The target is phosphoribosylpyrophosphate synthetase from Marinilabiliaceae, possibly a single domain of it: MDTLSEAINTLIKEGFDENFRATEECVEALSSKKKYAPDALTIVKSYRFEGPTDPADEMVCFAIKANDGIKGTLVMSFNSEHSQAIETIQKIPGRI

The starting binder is an antibody Fv: VH: QVQLKESGPGLVAPSQSLSITCTVSGFSLTSYSVNWIRQPPGKGLEWLGMIGKGGGALYNSALKSRLSITKDNSKSQVFLKMNSLQTDDTARYYCARRKGLENGQSALAYWGQGTLVTVSA VL: DIQMTQTTSSLSASLGDRVTISCRASHDIYGLLNWYQQKPDGTLKLLIYYADELASGVPSRFSGSGSGTDYSLTISNLEQEDVATYFCQQDLGLPLTFGGGTKLEIK

Modelled complex:
Amino acid sequence: MDTLSEAINTLIKEGFDENFRATEECVEALSSKKKYAPDALTIVKSYRFEGPTDPADEMVCFAIKANDGIKGTLVMSFNSEHSQAIETIQKIPGRI
Amino acid sequence: QVQLKESGPGLVAPSQSLSITCTVSGFSLTSYSVNWIRQPPGKGLEWLGMIGKGGGALYNSALKSRLSITKDNSKSQVFLKMNSLQTDDTARYYCARRKGLENGQSALAYWGQGTLVTVSA
Amino acid sequence: DIQMTQTTSSLSASLGDRVTISCRASHDIYGLLNWYQQKPDGTLKLLIYYADELASGVPSRFSGSGSGTDYSLTISNLEQEDVATYFCQQDLGLPLTFGGGTKLEIK
Repeated sequence: MDTLSEAINTLIKEGFDENFRATEECVEALSSKKKYAPDALTIVKSYRFEGPTDPADEMVCFAIKANDGIKGTLVMSFNSEHSQAIETIQKIPGRI
Repeated sequence: QVQLKESGPGLVAPSQSLSITCTVSGFSLTSYSVNWIRQPPGKGLEWLGMIGKGGGALYNSALKSRLSITKDNSKSQVFLKMNSLQTDDTARYYCARRKGLENGQSALAYWGQGTLVTVSA
Repeated sequence: DIQMTQTTSSLSASLGDRVTISCRASHDIYGLLNWYQQKPDGTLKLLIYYADELASGVPSRFSGSGSGTDYSLTISNLEQEDVATYFCQQDLGLPLTFGGGTKLEIK
């Protein structure tokens, strides 16, 4: 999926180089291991992609800024049981 | 040039099954998924489901027990089947394809003209 | 499921007017919102994607705006060909869901 890779590469160049994962309780930065409440984060950009094979492989890439200045991405997929906790993602405020 | 066209039975009796064919041209079913949407007369649009590039299907959960979406890549055809029809299944049925993936924003850019299906005794 | 609401079901305006059609999502959809035009013959056409991006071939008098849960479609300098029903649609999650539509008529 070249368009997802292009979006991630662009975001990395803009300083969004952390990787976030949503659990049922919080959002974790995978490199630093820091944990954030959803309201400590802001989704500042979103990209939607079709999946490579099946409809459940559709994805959204979120660019996220934390209140401590850390920036990163979070990729949400509908097909993975080990992907993101969608209810926690939905608590993250969007930018106005 | 991307085109989609639905072909259906027009009139169907209650309790019977609906079969609609979406014939596509200008693109390969191995490269794009296809969505099904319906619109009851005078009402809004309801997404029914989709079939992916690899042939897996996903359905609106409200209708999942009655729906089947399949395709034949070599014939450029996508098939919608709905069982146990009732009069409130009367609607115009559309197939649609998403916009190309250049920038990661994708919406339903290509629509068939739709085919009216009336469920009546 | 994400519910999309268009509270105005019909709207009447004059040629040359500026009209705004509103759409609200039950959850933040992060700008993943599309607008479609349905002509009286049932033909559907994409107008706006990603809340504010104009689809190819769509006149610049159409524009989209909004964020979070609240989105709008604006038609400036209304023309006779704009007689149609307008639907918003969220693209954050499956099932894809549409607003109930806003029918636009010319007085």

The target site spans a strand running from I43 to E50, the loop and turn from G51 to E58, hydrophobic residues including V60, F62, M76, F78 and I86, and stretches near both ends of the chain. Residues are numbered sequentially along each chain, and binder residues are marked VH or VL. Every structure here, and every verdict on binding, comes from computation rather than measurement. Each trial alters the current lead, initially the starting design, which the model cannot place reliably on the target.

## Trial 1

What does VH R98->N + G104->R, which moves an arginine along CDR-H3, do to binding?

Result: The pair is predicted to weaken binding. Net charge is conserved, but neither design has a dependable pose, so contacts cannot explain the loss.

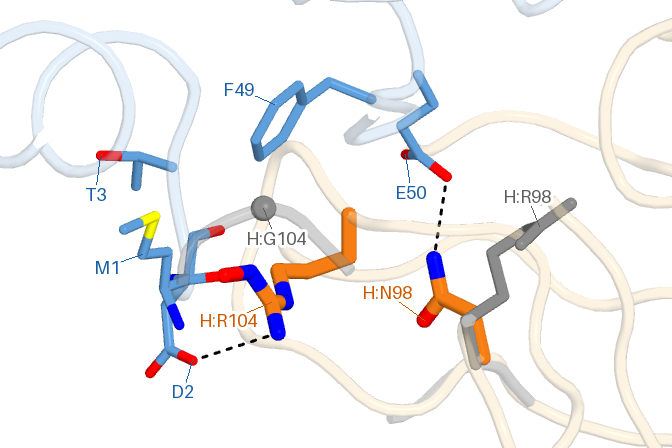
VH R98->N + G104->R with target D2, T3, F49 and E50, the old binder overlaid on the new pose; in close-ups, old side chains are gray, new ones orange and target residues blue. These views use one predicted model apiece and draw its polar contacts as dashes; only those that persist from model to model count as bonds in the text.

## Trial 2

How does the design fare with VL L92->Y in CDR-L3?

Result: It is less likely to bind, by the model. Tyrosine is bulkier and more polar than leucine, though the placement is too uncertain to show which property matters.

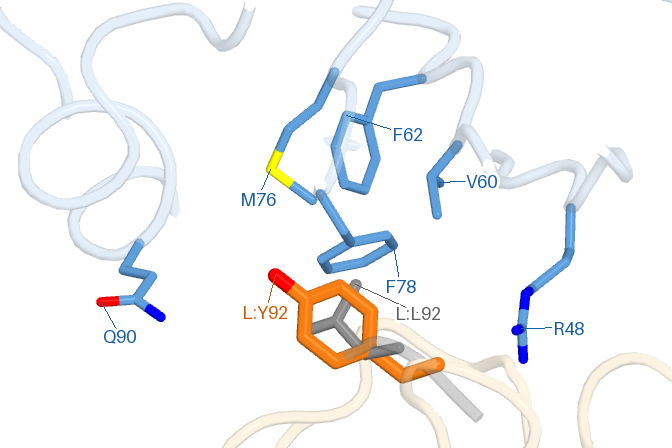
VL L92->Y with target R48, V60, F62 and M76.

## Trial 3

What follows from VH G52->T in CDR-H2?

Result: The replacement is predicted to weaken binding. Branched threonine may forbid a backbone shape that glycine allows, but no reliable complex supports that inference.

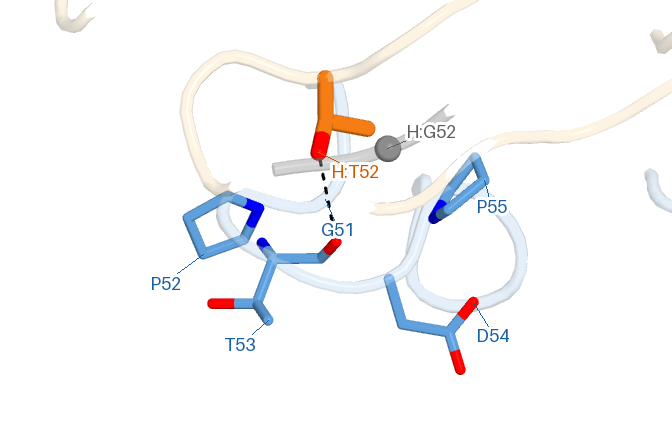
VH G52->T with target G51 through P55.

## Trial 4

What is the effect of VH L101->G + VL Y30->E, in CDR-H3 and CDR-L1?

Result: By the model, this variant is less likely to bind. It gives up leucine and tyrosine surface and gains a negative charge. With no trustworthy pose and neither replacement isolated, the cause stays open.

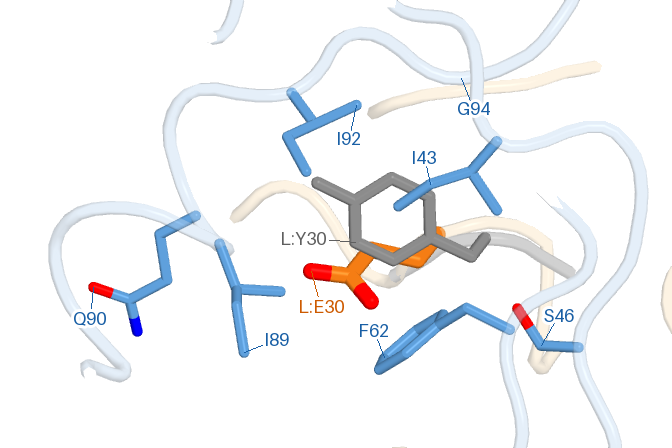
VL Y30->E with target I43, S46, F62 and I89.

## Trial 5

Does VH G54->Y in CDR-H2 change the outlook?

Result: It is predicted to weaken binding. A ring offers packing surface while the loss of glycine restricts the backbone, but the docking is too doubtful to supply an explanation.

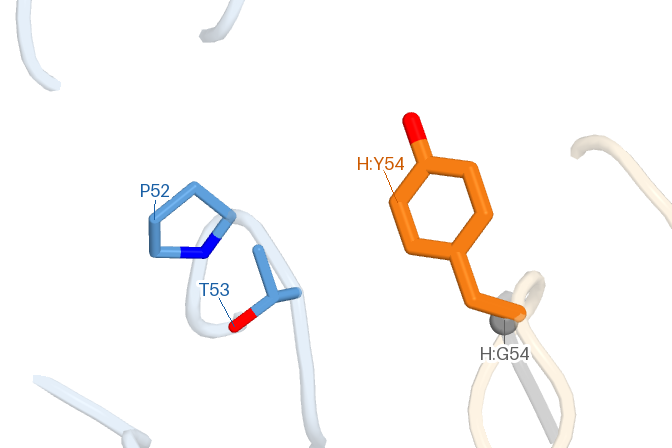
VH G54->Y with target P52 and T53, the old binder overlaid on the new pose.

## Trial 6

What happens with VH G56->S + VL Y30->G, in CDR-H2 and CDR-L1?

Result: The model finds the design less likely to bind. One loop loses a glycine and another gains one at the expense of a ring. Either could matter, and the pose remains unresolved.

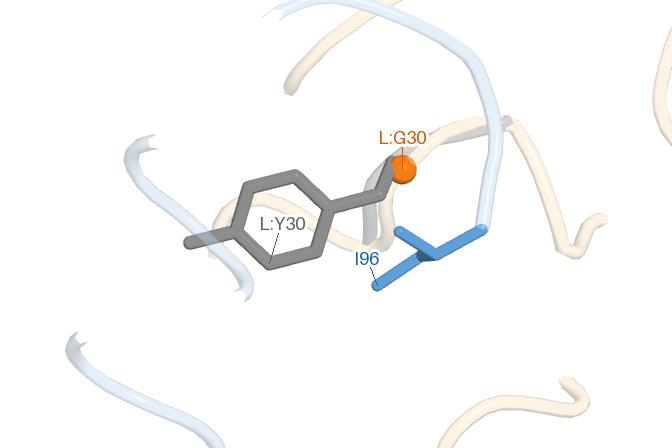
VL Y30->G with target I96, the old binder superposed on the new pose.

## Trial 7

How does an amide in CDR-L3, VL L92->N, compare with leucine?

Result: It is predicted to weaken binding, again without interpretable contacts. Both tyrosine and asparagine fall short here, which suggests a preference for an aliphatic side chain. The starting design is still the current lead.

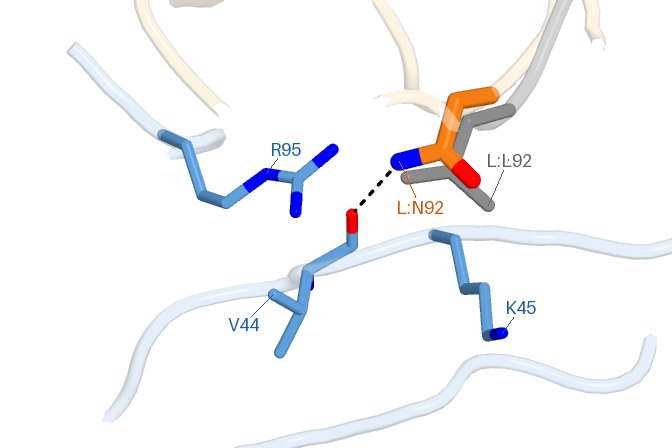
VL L92->N with target V44, K45 and R95, the old binder overlaid on the new pose.

## Trial 8

What does VH G100->R do in CDR-H3?

Result: The design is far more likely to bind, by the model, and becomes the current lead. A credible pose now emerges, with VH R100 resting against target T3. That modest contact hardly explains so large a gain. Replacing glycine may also narrow the loop's range of shapes toward one that fits the target.

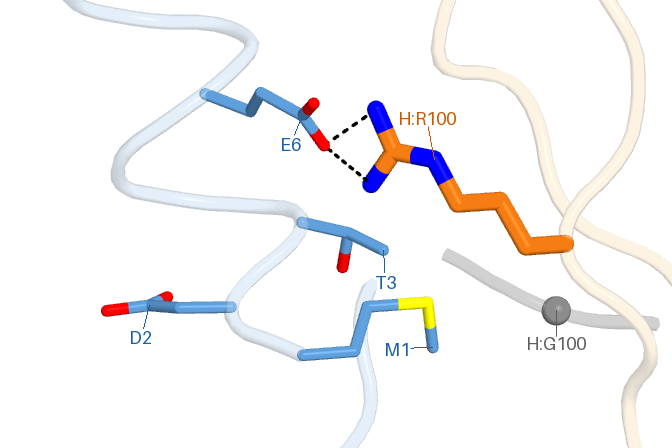
VH G100->R with target M1, D2, T3 and E6, the old binder superposed on the new pose.

## Trial 9

With VH R100 in place, what comes of VL L32->R in CDR-L1?

Result: Predicted binding is about the same, and the replacement is not kept. Leucine packs against target S46 and V60, whereas arginine hydrogen-bonds to the side chain and backbone of target S46.

Elsewhere, VH R100 gains packing and a salt bridge with target D2, and the VL L92 backbone gains a hydrogen bond to target R48. However, VH K53 loses its contacts with target E50 and G51, and VH R98 its packing against target R48. The gains and losses plausibly cancel.

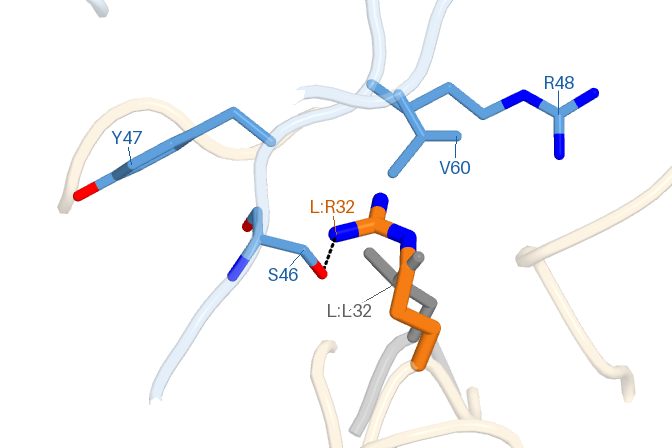
VL L32->R with target S46, Y47, R48 and V60.

## Trial 10

How does the current lead respond to VH R100->L + VL Y30->T?

Result: The pair is predicted to weaken binding and is dropped. VH L100 loses the contact with target T3 and finds no lasting substitute. VL Y30 lies against target I43, F62 and G94 and hydrogen-bonds to the target backbone at I89, Q90 and I92.

Threonine retains the packing with target I43 and F62 and a backbone hydrogen bond to target S46, and adds a side-chain bond to S46, but it loses the other contacts. Its shorter reach is a likely cost, although the leucine may contribute.

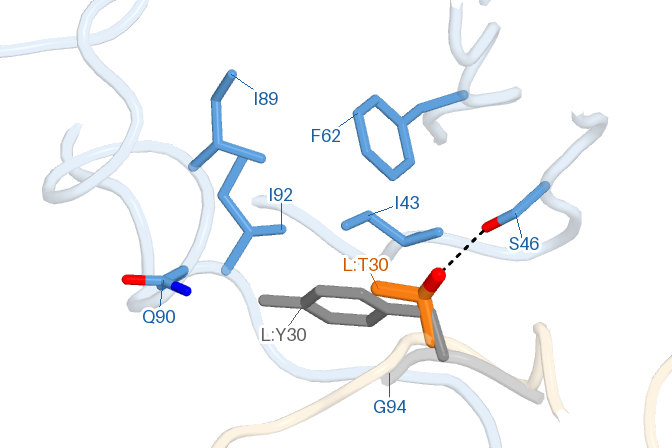
VL Y30->T with target I43, S46, F62, I89, Q90, I92 and G94.

## Trial 11

What about VH N103->W + VL D28->N, in CDR-H3 and CDR-L1?

Result: By the model, the variant is far less likely to bind. Beforehand, VH N103 only grazes target K45 and Y47, and VL D28 brushes target G94. Afterward, the binder cannot be placed reliably. Such light contacts do not explain the drop; tryptophan's bulk or the lost charge might.

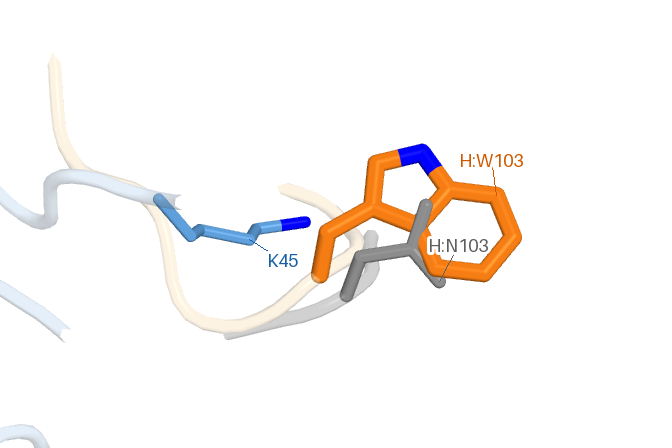
VH N103->W with target K45.

## Trial 12

What happens when VH R100->N puts a shorter, neutral side chain in CDR-H3?

Result: The replacement is predicted to strengthen binding and is carried into the current lead. Arginine touches target T3 while asparagine has no persistent target contact, so contacts do not account for the gain. Positive charge appears unnecessary here. An effect on loop shape would fit both residues outperforming glycine, while leucine, tried only in a pair, cannot be judged separately.

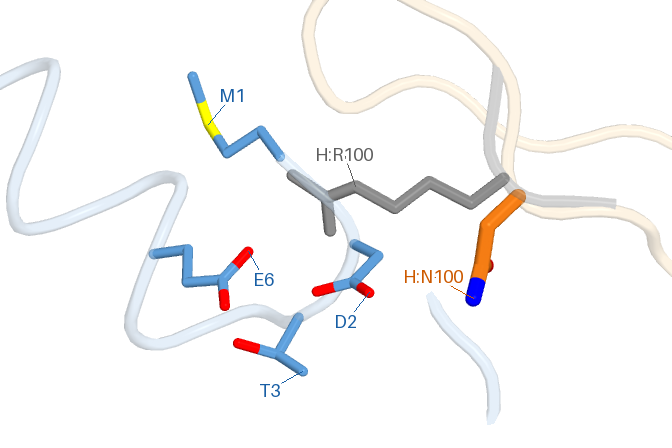
VH R100->N with target M1, D2, T3 and E6.

## Trial 13

How does VH S106->N, also in CDR-H3, fare?

Result: The design is about as likely to bind, by the model, and serine stays. Serine hydrogen-bonds to the backbone of target R48, whereas asparagine merely skims that residue. This bond therefore seems dispensable when another small polar residue takes the position.

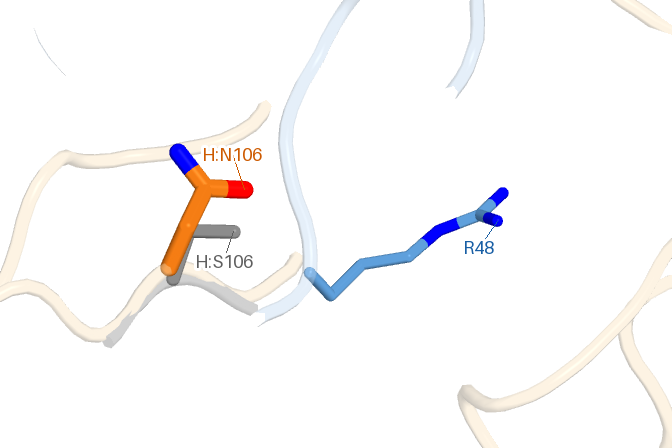
VH S106->N with target R48.

## Trial 14

What does a negative charge in CDR-L3, VL L92->D, bring?

Result: It is predicted to weaken binding sharply. Leucine nestles against target V60 and F62, and with aspartate no dependable pose remains. Burying a carboxylate against hydrophobic groups is costly because it must shed water. A need for nonpolar packing of about leucine's size would fit this result and those for tyrosine and asparagine.

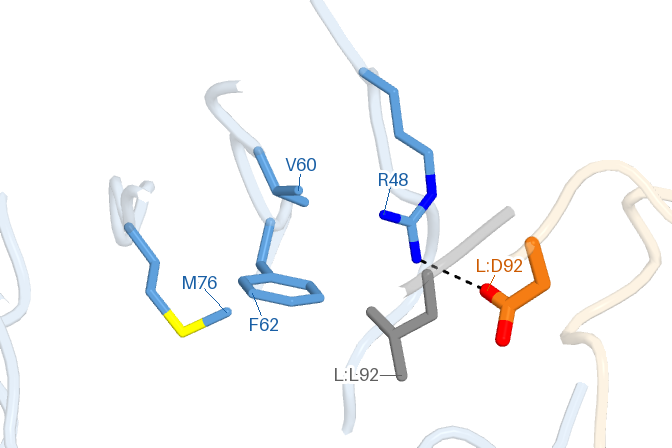
VL L92->D with target R48, V60, F62 and M76.

## Trial 15

What is the outcome of VH M50->N + VL G93->L, in CDR-H2 and CDR-L3?

Result: The design is more likely to bind, by the model, and both replacements join the current lead. VH M50 packs against target P55 and E58; asparagine keeps the P55 contact and hydrogen-bonds to E58. VL G93 has only glancing contact with target R48 and F78, whereas leucine settles against target M76 and I86.

An amide suits an acidic neighbor, and leucine suits a hydrophobic patch. Either or both may produce the gain, since neither is tested alone.

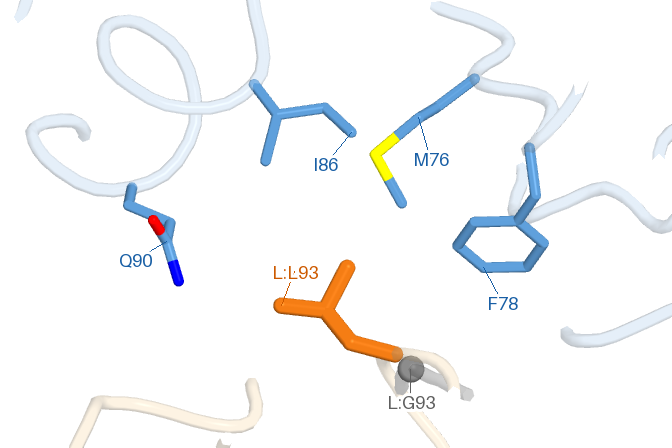
VL G93->L with target M76, F78, I86 and Q90.

## Trial 16

How does VH Y32->W + S106->R, in CDR-H1 and CDR-H3, affect the design?

Result: The pair is predicted to weaken binding greatly and is not kept. Either ring at VH 32 only brushes target E50. VH R106 trades serine's hydrogen bond to the target R48 backbone for one to the target D2 backbone and a salt bridge with target E50. The VL L92 backbone also gains a hydrogen bond to target R48, and VL L94 meets target E58.

These added contacts do not explain the loss. Crowding, or the cost of stripping water from arginine, may outweigh them, but neither replacement can be singled out.

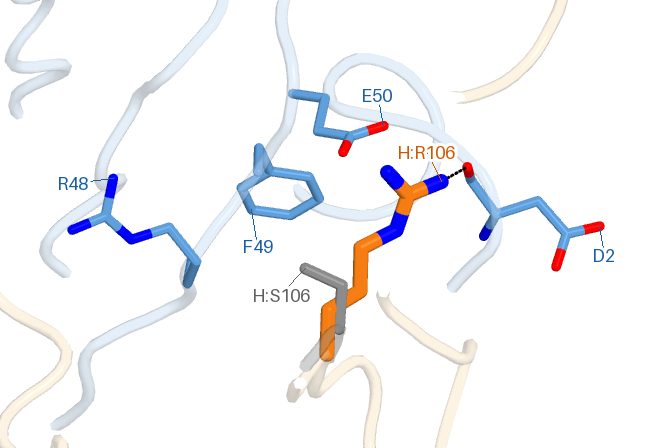
VH S106->R with target D2, R48, F49 and E50.

## What the target wants

The best design, from trial 15, carries VH M50->N + VH G100->N + VL G93->L: VH: QVQLKESGPGLVAPSQSLSITCTVSGFSLTSYSVNWIRQPPGKGLEWLGNIGKGGGALYNSALKSRLSITKDNSKSQVFLKMNSLQTDDTARYYCARRKNLENGQSALAYWGQGTLVTVSA VL: DIQMTQTTSSLSASLGDRVTISCRASHDIYGLLNWYQQKPDGTLKLLIYYADELASGVPSRFSGSGSGTDYSLTISNLEQEDVATYFCQQDLLLPLTFGGGTKLEIK

By the model, it is far more likely to bind than the starting design, although confidence in its interface is only moderate.

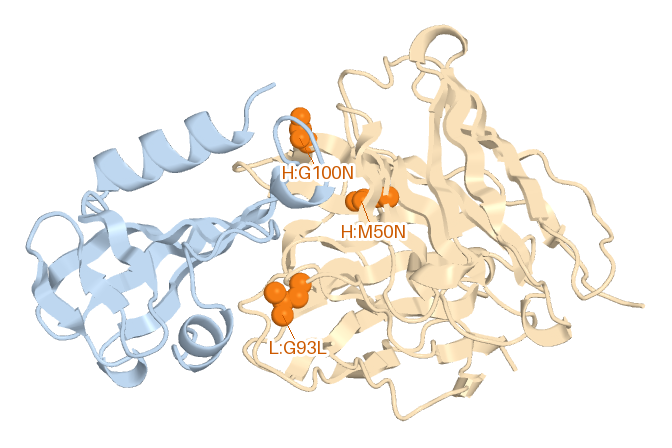
The whole final complex, with the target pale blue, the binder pale orange and side chains that differ from the start as orange spheres.

The predictions favor nonpolar side chains in CDR-L3: VL L92 against target V60 and F62, VL L93 against target M76 and I86, and VL L94 against target F78. At VL 30 they favor tyrosine, which combines ring packing with hydrogen bonds to the target backbone, though it is only ever replaced in paired trials.

Along the target strand, the modelled interface relies on polar groups. VL Y50 and VH Q105 hydrogen-bond to the backbone of target S46, VH S106 does so at target R48, and VL D91 forms a salt bridge with that arginine. In CDR-H2, the backbones of VH K53, G54 and G56 engage target T53 and D54, while VH N50 offers an amide to target E58. Asparagine is the preferred residue among those tried at VH 100, and in this complex it rests against target T3.

The predictions argue against polar or charged residues at VL 92 and glycine at VH 100. More tentatively, they disfavor larger residues at VH 52 and 54, and the paired replacements that add bulk at VH 103 or at VH 32 and 106. They give no reason to keep a replacement merely because it adds hydrogen bonds or salt bridges.